# Fitting a minibinder to a ferredoxin-type domain

A cysteine sits in a loop of the target, between a glutamate and a leucine, with a helix bearing histidine and phenylalanine nearby. The target is a 4Fe-4S ferredoxin-type domain-containing protein from Eubacteriales, possibly just one domain of it. Nothing here is measured: all structures and effects on binding are computed.

Target sequence: MQDYIFATITGQVVFDYERCRQCEGKPCVASCPAGVLKLEGDVPVLAMDAEQVRKGKCTECLACELECHFQGAGGLKIELPIPGLDALMGVK

Starting binder: SNGKSESKEDKLFMKKQILNQIRLLKFIIKNDDDDDDDTKLRIKDFIVVAEKLGIPEMQEAVEILKKDKPTKEDRKKALEIVKKVAKNM

Backbone model:
Amino acid sequence: MQDYIFATITGQVVFDYERCRQCEGKPCVASCPAGVLKLEGDVPVLAMDAEQVRKGKCTECLACELECHFQGAGGLKIELPIPGLDALMGVK
Amino acid sequence: SNGKSESKEDKLFMKKQILNQIRLLKFIIKNDDDDDDDTKLRIKDFIVVAEKLGIPEMQEAVEILKKDKPTKEDRKKALEIVKKVAKNM
């Protein structure tokens, strides 16, 4: 079950909070160039109004997912319509 | 003997990142207004991620976009560099 989701311009960011609670350092928060994430207790949340993020404060650059994957626990996933990605993933 | 194996998951993830860098550059190029705040923000975010990826071939694209006011032709040149990186992955 997805624990926390927020919309971006063309997609969404999805958090698995069980993994995030196990994550040391929470590199997703510091990695965001727009500062859209903050810590609330031991999990990441939006630092600003969800409507601002949906309208473009999140540029969909994927910095937070990159750092979460290599330096964190992998609890953050970003789902975007990236050309060529579906064929690579074996979807189509 | 040979320590060149990389996880398939890591390679796929890096490919996703490079394909998304192309997506960002196309957005950057599409905007006709050089002083547009959304364009400036996306250039900044492209640079942040490109430097984190650590791919030497992308550095020329990074340097082009670090110019004070990258022209539309500068942005198109950066796109061609990143497309070449993606093709060679």

The 89-residue binder meets the target with helices 1 and 2. Each variant is made from, and compared with, the best design so far, called the incumbent.

## 1. D45S

Is D45S worth making in the binder? Not for binding, where no change is expected. In helix 2, aspartate lies against target P33, T59 and C61 and hydrogen-bonds to T59. Serine keeps that bond and still touches P33 and C61, so the charge seems dispensable.

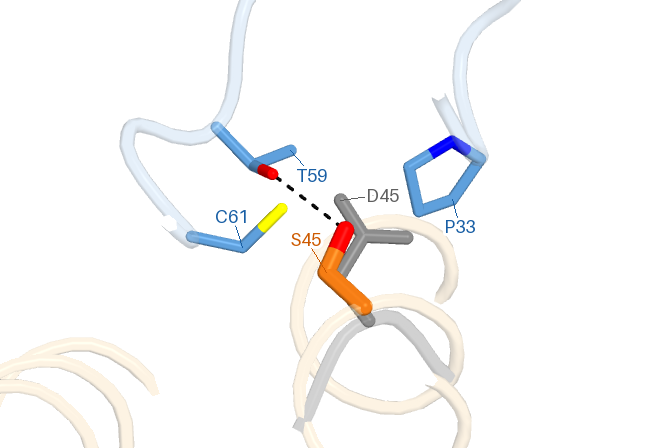
D45S beside target P33, T59 and C61, with the old side chain gray, the new one orange and target residues blue. These views use one predicted model apiece and draw its polar contacts as dashes; the discussion ignores those that don't recur across predictions.

## 2. N20F

What would you expect from N20F? Expect much weaker binding. This helix 1 asparagine hydrogen-bonds to the backbone of target E60 while resting against L62 and I82. Phenylalanine also reaches target C61 and L80 but cannot make that bond, and binder L24 loses C61. The wider contact apparently fails to repay the added bulk and lost polar partner.

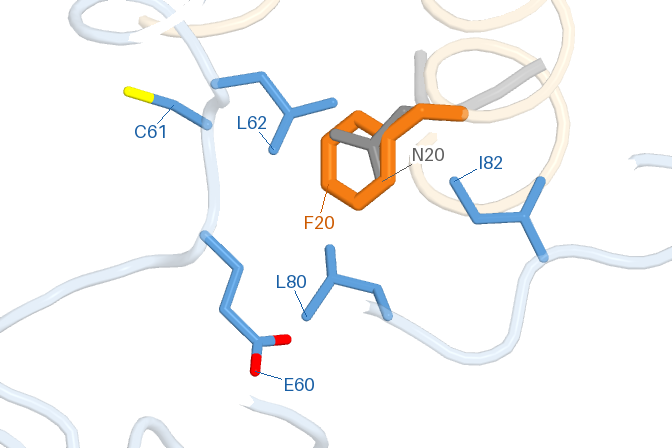
N20F with target E60, C61, L62, L80 and I82.

## 3. S7T

Does S7T make a better, worse or equivalent binder? An equivalent one, by prediction. Neither serine nor threonine keeps hold of the target from this binder loop.

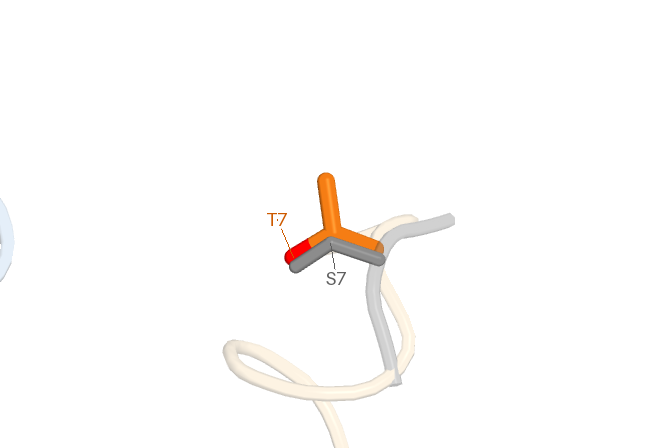
S7T, with no target residue near enough to draw.

## 4. V49W

Is V49W a gain, a loss or a wash? A predicted loss. Valine in helix 2 nestles against target C61 and A63, whereas tryptophan only grazes C61 and L66. Binder L19, R23 and L24 also give up contacts, suggesting that the large ring unsettles helix 1.

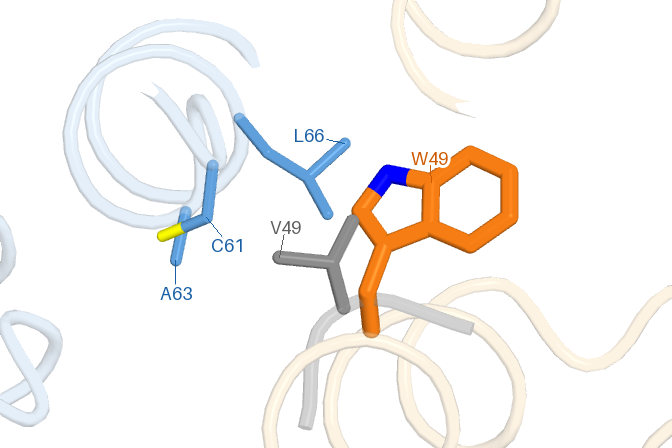
V49W with target C61, A63 and L66.

## 5. L19Y

Would L19Y be worthwhile? Probably not, as predicted binding hardly moves. Leucine in helix 1 rests on target G84, and tyrosine adds L85. There seems to be room for a ring, but no reward. The starting design remains the incumbent.

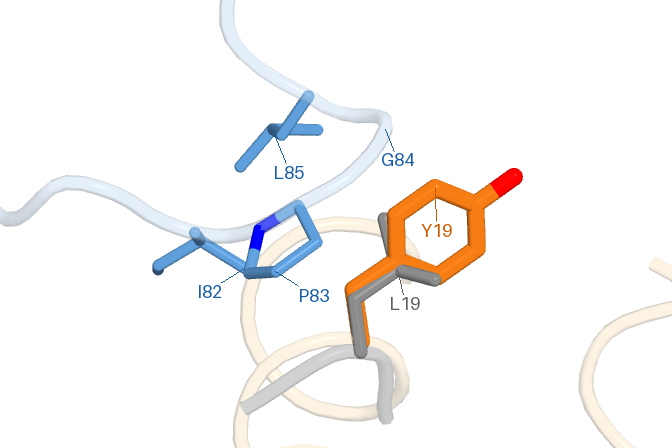
L19Y with target I82, P83, G84 and L85.

## 6. F13N

What should happen to binding with F13N? Expect it to strengthen, probably. Phenylalanine in helix 1 spans target E65, L66, H69 and F70, while asparagine touches only H69 and F70. However, binder Q17 gains a hydrogen bond to the target's L62 backbone, and binder K16 settles against E65. The smaller side chain may let its neighbors seat better. This variant becomes the incumbent.

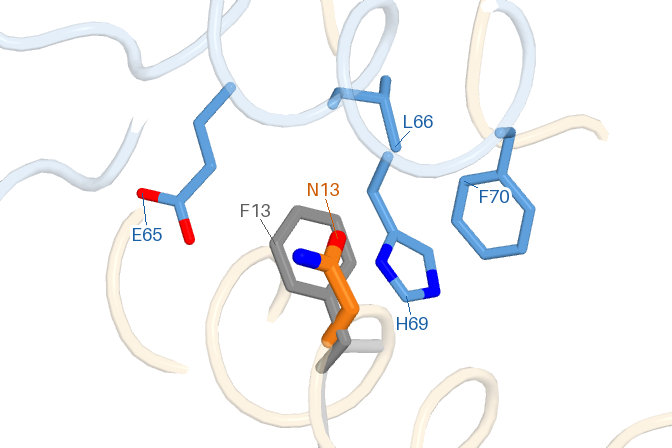
F13N with target E65, L66, H69 and F70.

## 7. K4Q

Is the binder better, worse or equivalent with K4Q? Equivalent, as modelled. The mutation removes a positive charge from a loop position that makes no lasting target contact before or after.

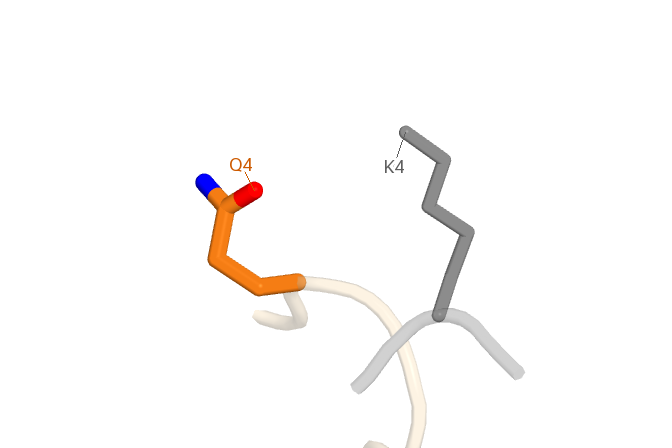
K4Q, with the old binder laid onto the new pose and no target residue close enough to show.

## 8. D45S

With N13 in place, is D45S a gain, a loss or a wash? A predicted wash. Serine lacks aspartate's contact with target P33 this time, but keeps C61 and the hydrogen bond to T59. Binder N20 gains a bond to the target's C61 backbone, without evident benefit. D45 stays.

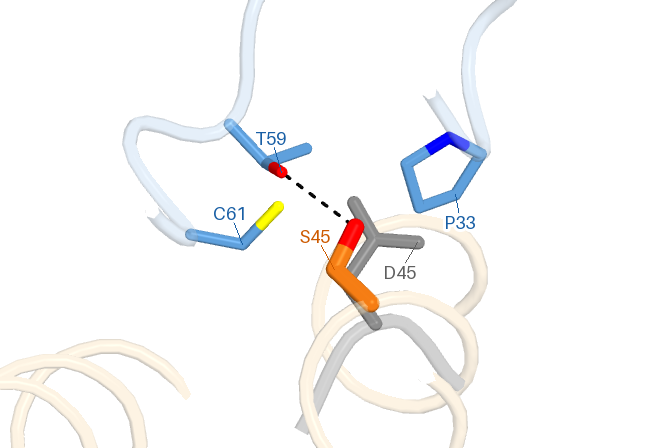
D45S with target P33, T59 and C61.

## 9. D38Y

Is there reason to make D38Y? Not for binding, which is expected to stay level. Aspartate in helix 2 has no steady target partner, and tyrosine reaches target G56. A touch at the rim seems to add little.

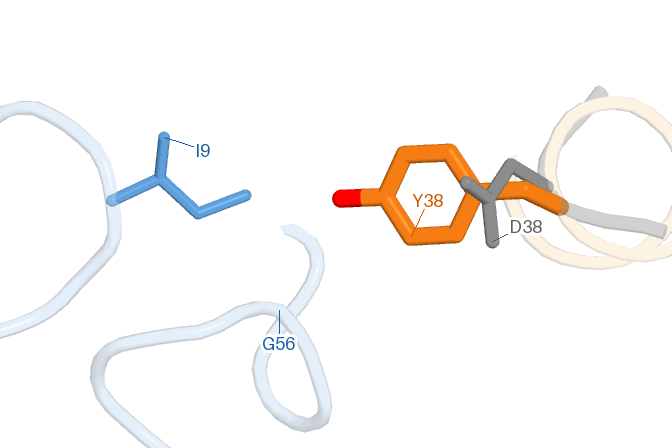
D38Y with target I9 and G56.

## 10. A86L

What would you expect of A86L? Stronger binding is the prediction. Neither residue holds a target contact from this position in helix 4. Binder N20 gains a hydrogen bond to the target's C61 backbone, but that bond also appears in variant 8 without a gain, so the contacts do not settle the cause. Leucine might firm up the binder's own fold. The new incumbent carries N13 and L86.

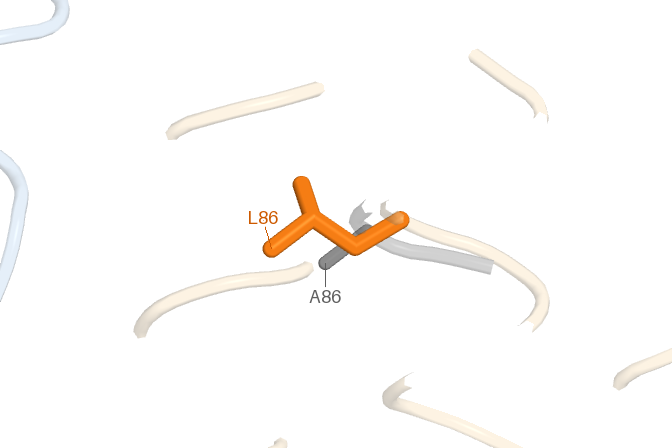
A86L, with no target residue within drawing range.

## 11. N13F

Does N13F give a better, worse or equivalent binder? A worse one, by prediction. Phenylalanine regains target E65 and L66, but binder Q17 and N20 lose their hydrogen bonds to the backbone of target L62 and C61, respectively. This reversal of variant 6 supports the inference that bulk here hinders bonding farther along helix 1.

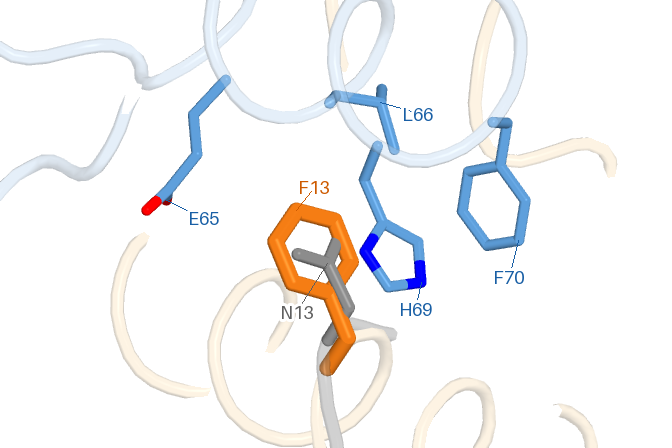
N13F with target E65, L66, H69 and F70.

## 12. K4Q

With L86 present, is K4Q a gain, a loss or a wash? The prediction is a wash. Lysine and glutamine again find no steady partner on the target.

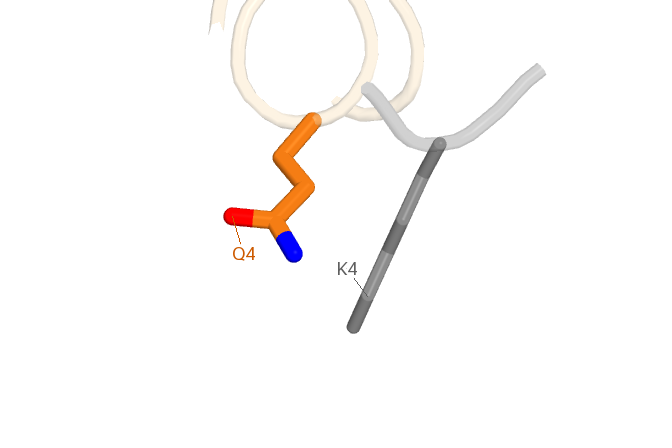
K4Q, with the old binder overlaid on the new pose and no target residue near enough to draw.

## 13. N20I

Is N20I worth making? Probably not, since binding is predicted to fall. The incumbent's asparagine hydrogen-bonds to the backbone of target E60 and C61. Isoleucine touches C61, L62 and I82 but has no polar group to offer, and binder R23 slips off target I82 and P83. Hydrophobic contact seems a poor substitute for those bonds.

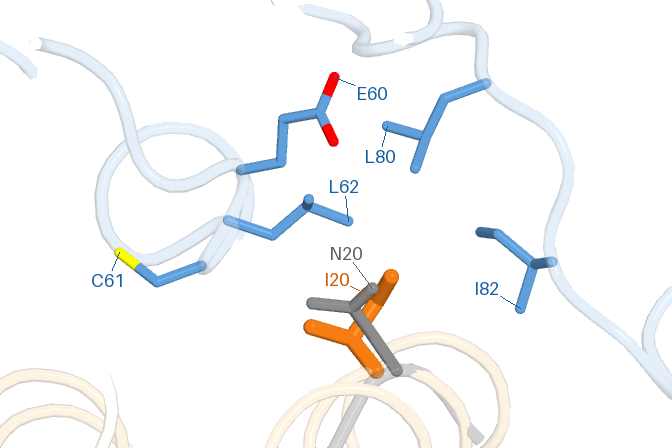
N20I with target E60, C61, L62, L80 and I82.

## 14. K15R

What is likely to follow from K15R? Expect roughly unchanged binding. In helix 1, lysine and arginine both lie against target L88, presumably through their hydrocarbon stems.

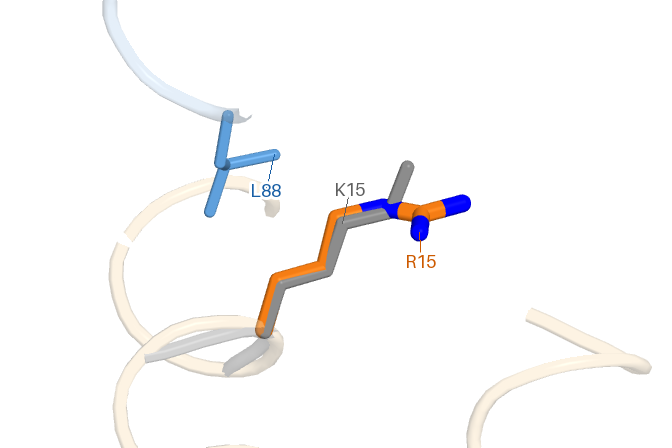
K15R with target L88.

## 15. R42I

Is the binder better, worse or equivalent after R42I? Worse, as modelled. Arginine reaches from helix 2 to target T59, and the shorter isoleucine loses touch. Binder N20 also loses its bond to target C61, as does L24 its contact there. Arginine's reach may help steady the binder against this loop.

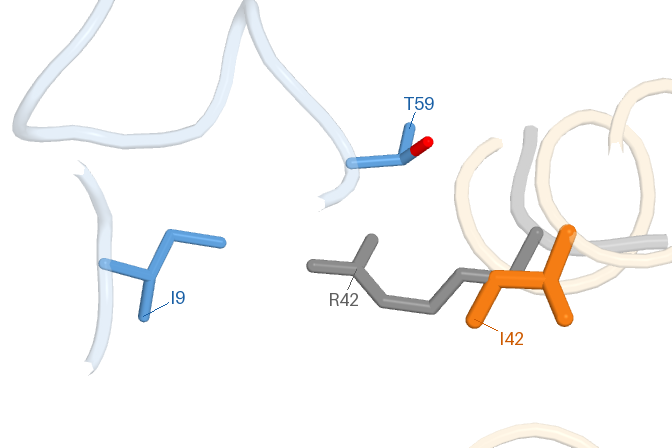
R42I with target I9 and T59.

## 16. N20H

Is N20H a gain, a loss or a wash? A large predicted loss. Histidine keeps asparagine's hydrogen bond to the target's E60 backbone and its contacts with L62 and I82, but drops the bond to C61. Binder L24, R42 and D45 lose target C61, T59 and P33, respectively. Polarity alone appears insufficient: both rings tried here fare far worse than asparagine, which suggests a tight space.

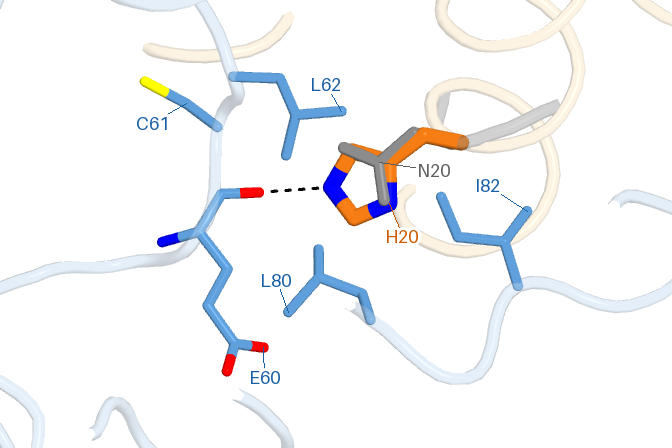
N20H with target E60, C61, L62, L80 and I82.

## The resulting design

Variant 10 is the best overall, carrying F13N and A86L. It is predicted to bind better than the start, and its interface is modelled with confidence.

Final binder: SNGKSESKEDKLNMKKQILNQIRLLKFIIKNDDDDDDDTKLRIKDFIVVAEKLGIPEMQEAVEILKKDKPTKEDRKKALEIVKKVLKNM

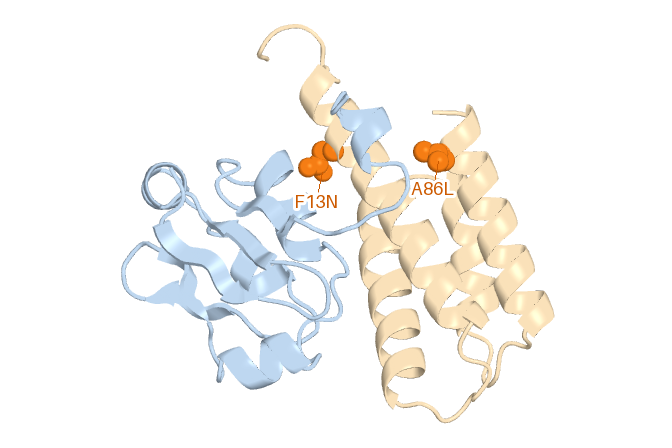
The whole final complex, with the target pale blue, the binder pale orange and side chains that differ from the start as orange spheres.

## What this target wants

The predictions favor a binder that hydrogen-bonds to the exposed backbone of target E60, C61 and L62, using asparagine at binder position 20 and glutamine at 17. They prefer asparagine to phenylalanine at 13, compact valine at 49, long arginine at 42 and, away from the interface, leucine at 86. At 45, either aspartate or serine supplies a hydrogen bond to target T59.

Around these, binder K16, R23 and K52 form salt bridges with target E65, E60 and E67, and binder D10 hydrogen-bonds to H69. Binder L12, M14, V48 and L53 cover target L88, F70, P33 and L66. None of these positions is varied, so their individual worth is untested. Binder positions 4, 7, 15, 19 and 38 tolerate the mutations tried.

The predictions argue against rings at 13, 20 and 49, against trading the amide at 20 for a hydrophobic side chain, and against shortening 42 to isoleucine. On this surface, a side chain that touches more of the target can cost the design its backbone hydrogen bonds.